The starting design is a nanobody (VHH) that sits against a helical surface of its target, a lysozyme inhibitor LprI N-terminal domain-containing protein from Pseudoalteromonas.

Target sequence: MAVLKQISTQRVFAGGIKDAAHAEHIAKQAEVAENDYELIFDELEIQALRRALYSKESDYLFFDYMAAVTEFGETSSEAVAAKQAWLTQRNAIKATYTKPE

Starting design: EVQLVESGGGLVQTGDSLRLSCAASGSISSIAAMAWFRQAPGKQRELVARVAGGGTTKYADFAKVRFTISRDTAKQTVYLQMSSLRPEDTAVYYCAVYDGGKLYWGQGTQVTVSS

Residues are numbered sequentially along each chain, not by an antibody scheme. Every structure and every shift in binding described here comes from prediction, not experiment.

The interface centers on target Phe63, whose ring is surrounded by binder Ala33 and Ala35 of CDR1, Phe37 of the framework, Arg50 of CDR2, and Ala96, Tyr98 and Leu103 of CDR3. Arg50 also forms a salt bridge with target Asp64. On one side, the framework meets target Met66, Ala67 and Thr70; on the other, binder Ile31 rests against target Ser55 and Lys56. Two acidic binder residues lie near like charges, Asp61 by target Glu71 and Asp99 by target Asp59.

Each trial changes the binder in the current lead, meaning the best design so far.

## Trial 1: R50K/G54P/A96S/D99Y

The combination R50K/G54P/A96S/D99Y is strongly disfavored by the calculation. No reliable pose emerges, so the new contacts cannot be read. Lysine keeps the charge of Arg50 but lacks its flat guanidinium group, and may engage target Tyr60, Phe63 and Asp64 less well. Any of the other changes could also be responsible.

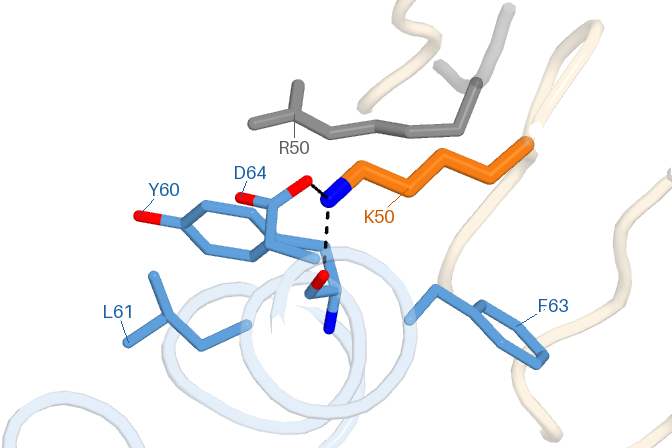
R50K, with the old side chain in gray, the new one in orange, and target Tyr60, Leu61, Phe63 and Asp64 in blue. The close-ups each come from a single predicted structure, whose polar contacts are dashed; the description keeps to bonds found in a majority of the models.

## Trial 2: R50M/G53W/K58Y/A96M

The calculation also strongly disfavors R50M/G53W/K58Y/A96M, and cannot place the binder with confidence. Methionine cannot replace the salt bridge from Arg50 to target Asp64, while aromatic rings arrive at two CDR2 positions that only grazed the target. These effects cannot be separated.

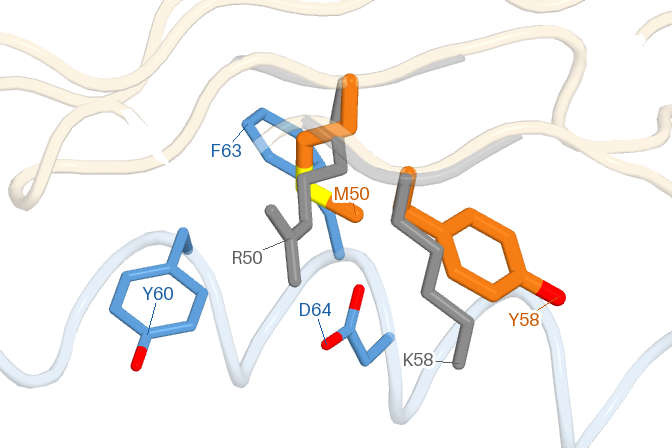
R50M and K58Y laid onto the earlier pose, near target Tyr60, Phe63 and Asp64.

## Trial 3: R50F

On its own, R50F is disfavored. A phenyl ring could in principle lie against target Tyr60 and Phe63, as arginine does, but it offers Asp64 no partner. The pose is uncertain, so the missing salt bridge is only a likely explanation.

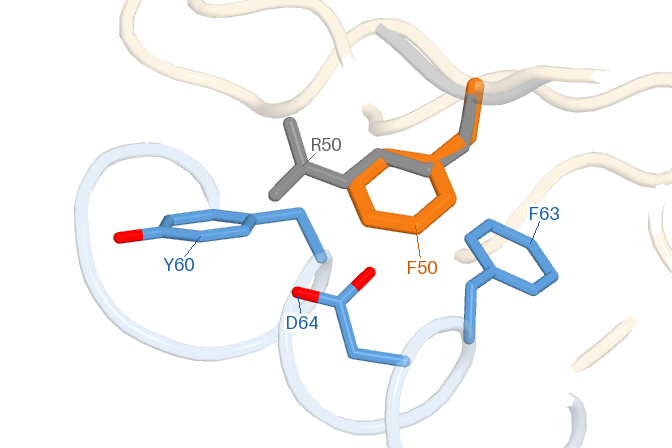
R50F laid onto the earlier pose, beside target Tyr60, Phe63 and Asp64.

## Trial 4: K58N

K58N is neutral in the calculation and is not kept. Lys58 in CDR2 only brushes target Asp64, whereas asparagine hydrogen-bonds to it. The CDR3 backbone gains bonds to target Ser55 and Asp59, while binder Trp105 leaves target Met66. New hydrogen bonds need not improve predicted binding.

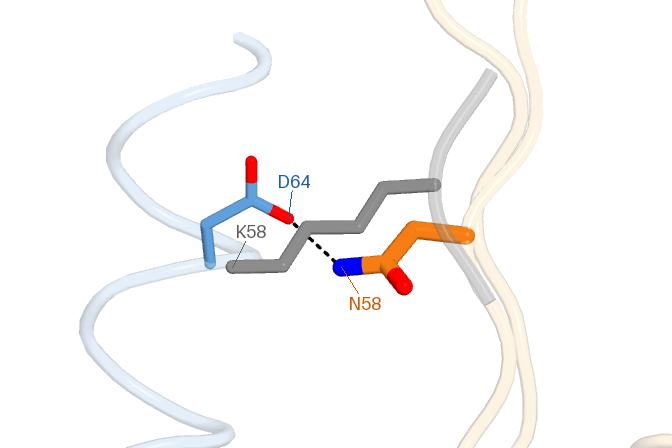
K58N beside target Asp64.

## Trial 5: R50H

The calculation disfavors R50H and yields no dependable pose. Histidine is shorter than arginine and mostly uncharged at neutral pH, so it is probably a poor partner for target Asp64.

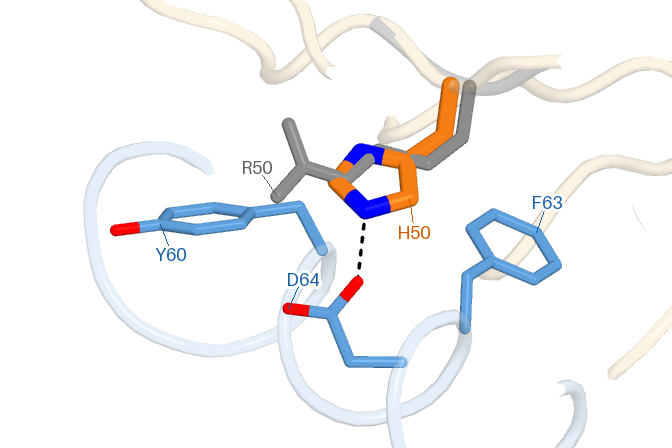
R50H with target Tyr60, Phe63 and Asp64.

## Trial 6: R50N

R50N is strongly disfavored, again without a settled pose. Asparagine can donate hydrogen bonds, but has neither the charge to pair with target Asp64 nor much surface to offer Tyr60 and Phe63. Arginine seems to supply reach, charge and packing together.

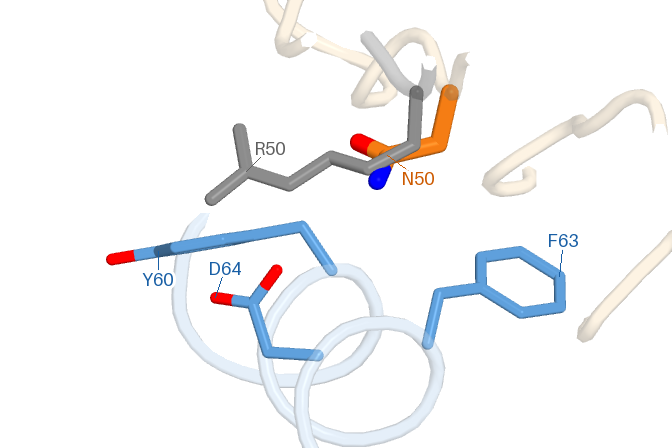
R50N with target Tyr60, Phe63 and Asp64.

## Trial 7: A52D/G53E/A96R/Y98D

A52D/G53E/A96R/Y98D is disfavored by a wide margin. In the current lead, Ala52 touches target Tyr60, Ala96 touches Phe63, and Tyr98 covers Asp59, Phe62 and Phe63. The variant has no trustworthy pose, but losing that ring and crowding charges against an aromatic patch could both be costly.

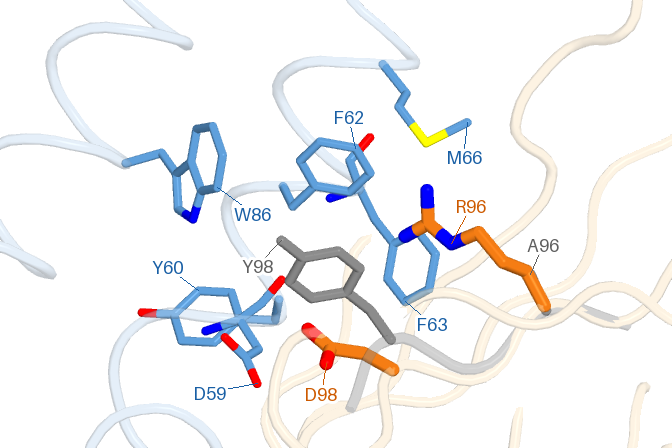
Y98D and A96R laid onto the earlier pose, among target residues including Asp59, Phe62, Phe63 and Trp86.

## Trial 8: A35L

The single change A35L is strongly disfavored by the calculation. The methyl group of Ala35 lies directly against target Phe63. Leucine is also hydrophobic but much larger, and probably takes space the ring needs, though no reliable pose confirms this.

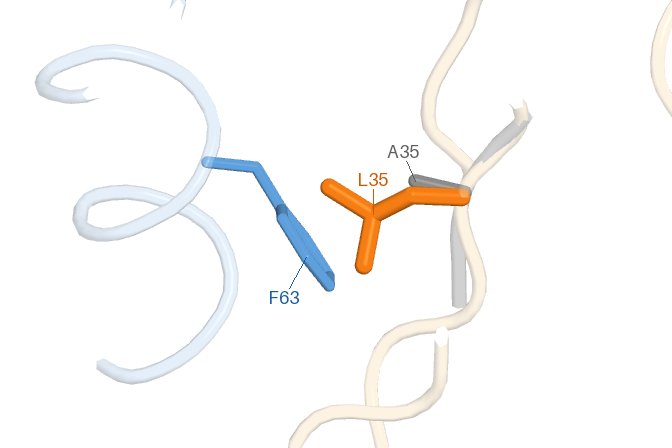
A35L laid onto the earlier pose, next to target Phe63.

## Trial 9: I31D/G54D/A96S/Y98F

The combination I31D/G54D/A96S/Y98F is strongly favored by the calculation and becomes the current lead. Phe98 keeps the tyrosine's contacts with target Asp59, Phe62 and Phe63 and adds Trp86, suggesting that the ring fits better without its hydroxyl. Asp31 still rests on target Ser55 and Lys56, where its charge may complement the lysine. Ser96 stays against Phe63, and Asp54 makes no lasting contact.

The framework contacts shift too. Binder Glu46 now meets target Thr70, while Leu47 reaches Met66 and takes over from binder Arg45 in forming a backbone hydrogen bond to Thr70. Arg50 loses its contact with target Tyr60. All four changes are carried forward, and none can be credited alone.

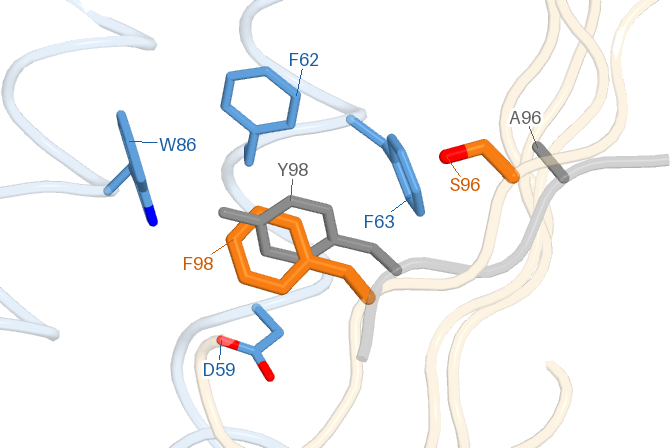
Y98F and A96S with target Asp59, Phe62, Phe63 and Trp86.

## Trial 10: D31L/R50F/G100H/G101Y

Against the new lead, D31L/R50F/G100H/G101Y is strongly disfavored and cannot be placed reliably. It repeats R50F, already unfavorable alone, and removes the acid near target Lys56. It also replaces Gly100, whose backbone bonds to target Ser55 and Asp59, and Gly101, which bonds to Asp59. Large rings may distort this loop.

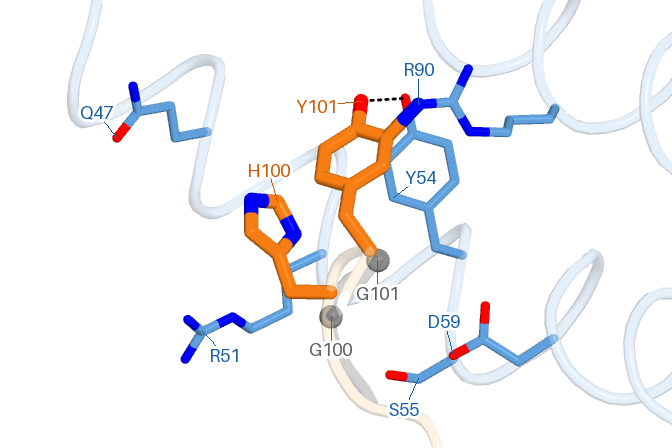
G100H and G101Y near target residues including Arg51, Tyr54, Ser55, Asp59 and Arg90.

## Trial 11: D31L/S96G/F98Y/D99I

The calculation strongly disfavors D31L/S96G/F98Y/D99I. Every changed position gives something up: Leu31 loses target Ser55, Gly96 hardly reaches Phe63, Tyr98 loses Trp86, and Ile99 cannot make the hydrogen bond that Asp99 made to Ser55. The framework contacts gained in trial 9 also disappear. This fits a preference for Phe98 without proving it.

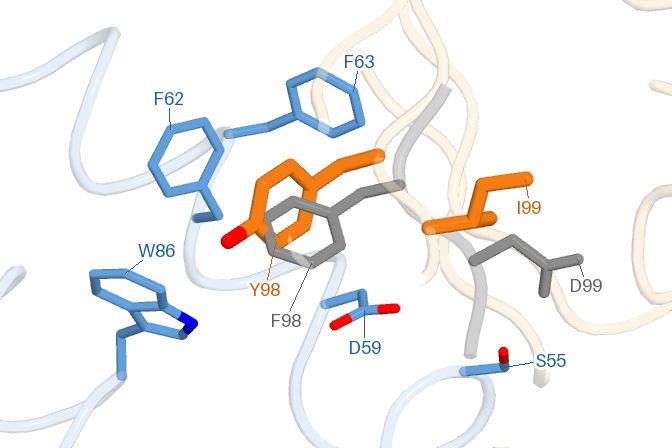
F98Y and D99I with target Ser55, Asp59, Phe62, Phe63 and Trp86.

## Trial 12: F98W

F98W is strongly disfavored. Tryptophan keeps all of phenylalanine's partners and adds a hydrogen bond to target Asp59, so the local contacts do not explain the result. Farther away, binder Leu47 loses target Met66 and Thr70, and Lys58 loses Ala67. The larger ring may shift how the whole nanobody sits.

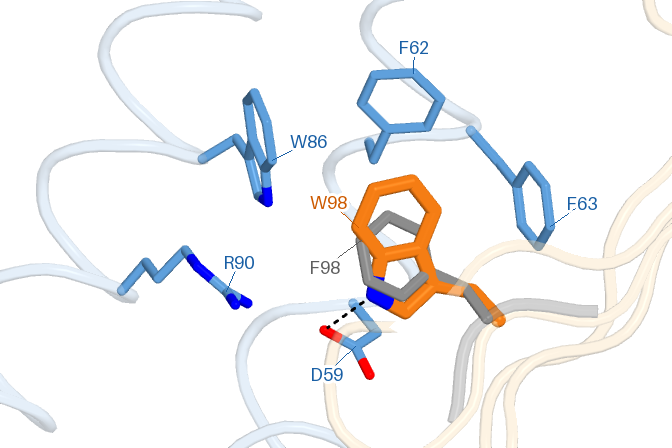
F98W with target Asp59, Phe62, Phe63, Trp86 and Arg90.

## Trial 13: K58G/S96A/G101D/L103P

Together, K58G/S96A/G101D/L103P are heavily disfavored by the calculation. Gly58 gives up target Asp64 and Ala67, Asp101 loses the backbone bond to Asp59, and Pro103 holds Phe62 but not Phe63. Ala96 still touches Phe63. An acid at 101 may be repelled by target Asp59, and proline may strain the loop, but neither is tested alone.

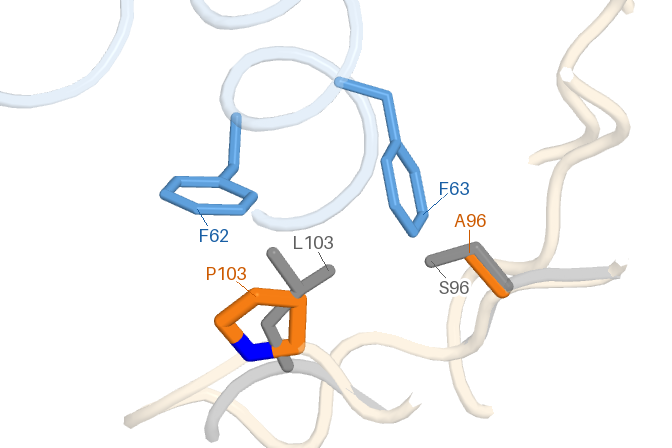
L103P and S96A near target Phe62 and Phe63, with the old binder laid onto the new pose.

## Trial 14: S96F

The calculation is indifferent to S96F, so serine stays. Both side chains touch target Phe63, and no other contacts change. Position 96 evidently accepts bulk that position 35 does not, although both face the same ring.

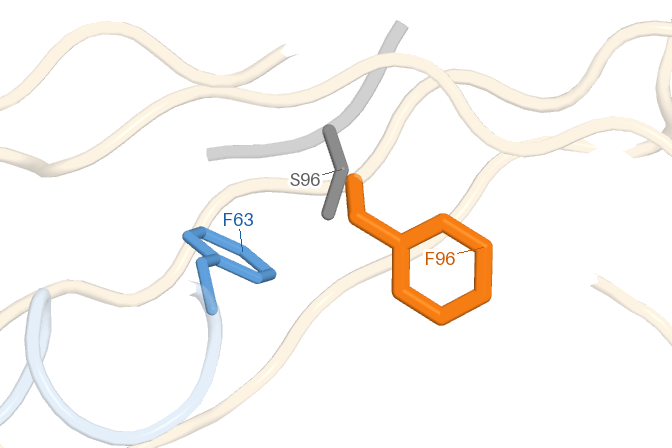
S96F beside target Phe63.

## Trial 15: K102E

K102E is favored by the calculation and joins the current lead. Neither lysine nor glutamate at this CDR3 position makes a steady target contact. Elsewhere, binder Asp61 gains a backbone hydrogen bond to target Glu71, and Asp99 comes close to the like charge of Asp59. These contacts offer no clear explanation; the charge reversal may act through longer-range electrostatics or loop shape.

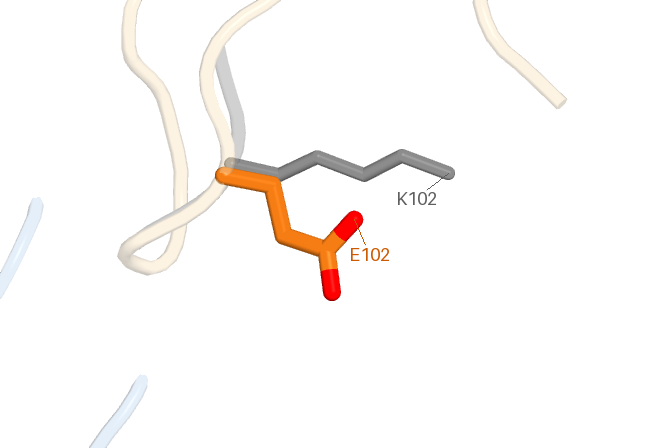
K102E, with no target residue close enough to be drawn.

## Trial 16: V97L

The calculation strongly disfavors V97L. Both residues only graze target Phe63, so the effect is probably indirect, with leucine altering packing at the base of CDR3. Binder Leu103 and Trp105 gain target Met66, but Leu47 loses Phe63 and Met66, and Glu46 loses Thr70.

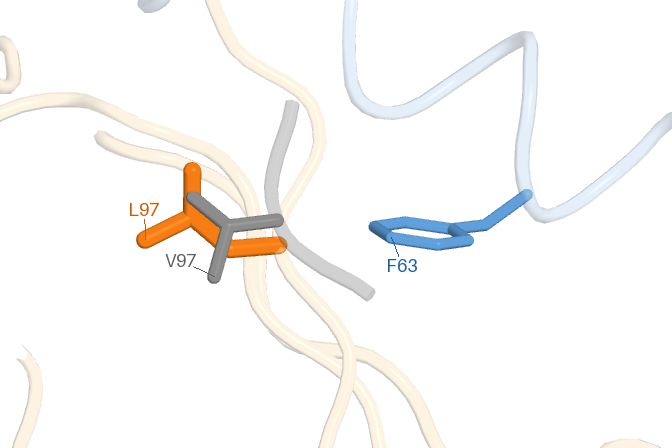
V97L near target Phe63.

## Trial 17: D31Y/G100A/G101M/L103Q

D31Y/G100A/G101M/L103Q is disfavored by a large margin. Tyr31 keeps the aspartate's partners, Ala100 adds target Arg51, and Met101 lies against Tyr54 and Arg90 but loses a backbone bond to Arg90. Gln103 scarcely reaches Phe62 and Phe63, which leucine covered, and binder Glu46 and Leu47 lose contacts again. Packing gained at the edge apparently does not repay losses at the center.

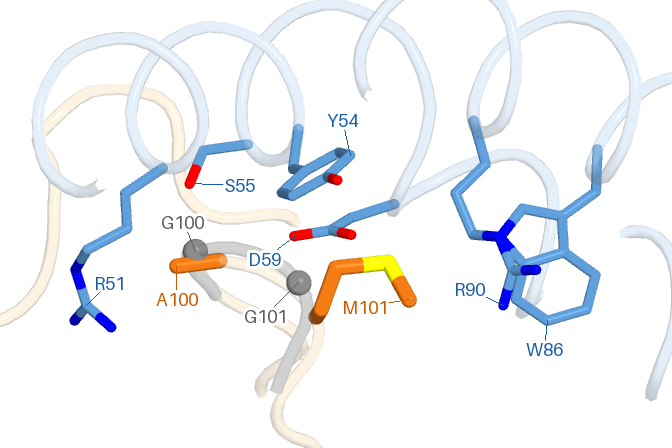
G100A and G101M near target residues including Arg51, Tyr54, Ser55, Asp59 and Arg90.

## Trial 18: G100P

G100P is strongly disfavored by the calculation. Proline touches target Arg51, but the glycine's backbone bonds to Ser55 and Asp59 are gone. Proline has no amide hydrogen and restricts the backbone, either of which could explain their loss. Binder Glu46 and Leu47 also give up packing.

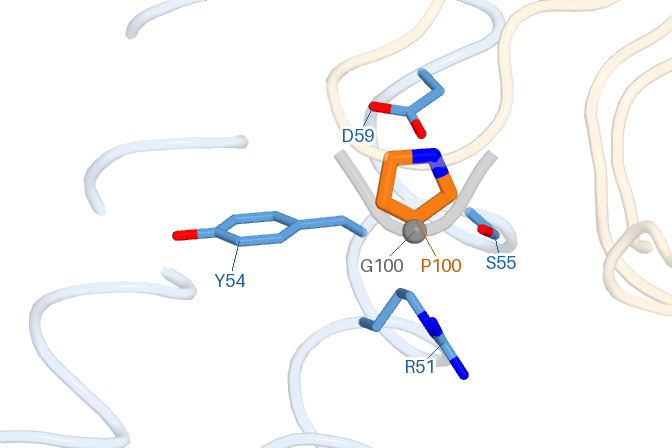
G100P with target Arg51, Tyr54, Ser55 and Asp59.

## Trial 19: S96E

S96E is neither favored nor disfavored, and is not kept. Glutamate touches target Phe63 as serine does. Since serine, phenylalanine and glutamate fare alike, this contact seems to depend little on side-chain chemistry.

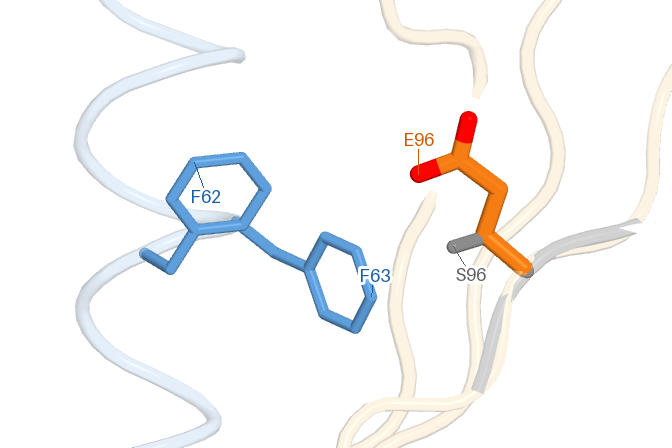
S96E near target Phe62 and Phe63.

## The resulting design

The best design is the one from trial 15, carrying I31D/G54D/A96S/Y98F/K102E. The calculation strongly favors it over the start, and its predicted interface is moderately confident.

Final design: EVQLVESGGGLVQTGDSLRLSCAASGSISSDAAMAWFRQAPGKQRELVARVAGDGTTKYADFAKVRFTISRDTAKQTVYLQMSSLRPEDTAVYYCSVFDGGELYWGQGTQVTVSS

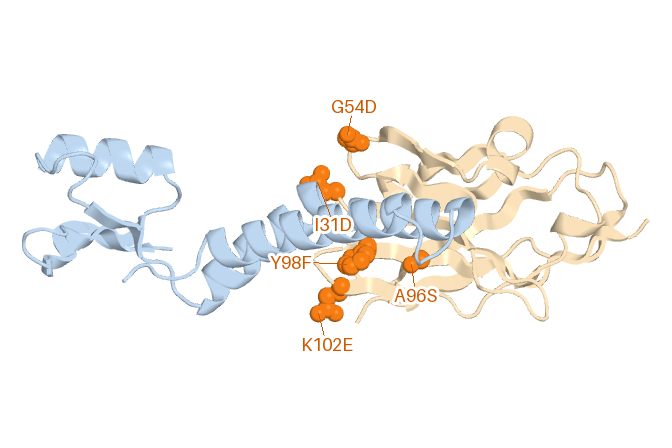
The whole final complex, with the target in pale blue, the binder in pale orange, and side chains that differ from the start as orange spheres.

## What this target wants

The predictions favor a close, largely hydrophobic fit around target Phe63. On the binder, that means a small residue at 35, phenylalanine rather than tryptophan at 98 to reach target Phe62 and Trp86, and probably leucine at 103. Position 96 is tolerant. Arginine at 50, paired with target Asp64, is preferred to every replacement tried.

At the edges, the favored design keeps glycines at 100 and 101, whose backbones bond to target Ser55, Asp59 and Arg90. Glutamate is preferred to lysine at 102, while the acids at 31 and 54 are supported only as part of a group.

The changes to avoid are replacing Arg50, adding bulk at 35, 97 or 98, and placing proline at 100. The framework also deserves attention: disfavored variants repeatedly lose the packing of binder Leu47 on target Met66, usually along with that of Glu46 on Thr70, even when they gain contacts elsewhere.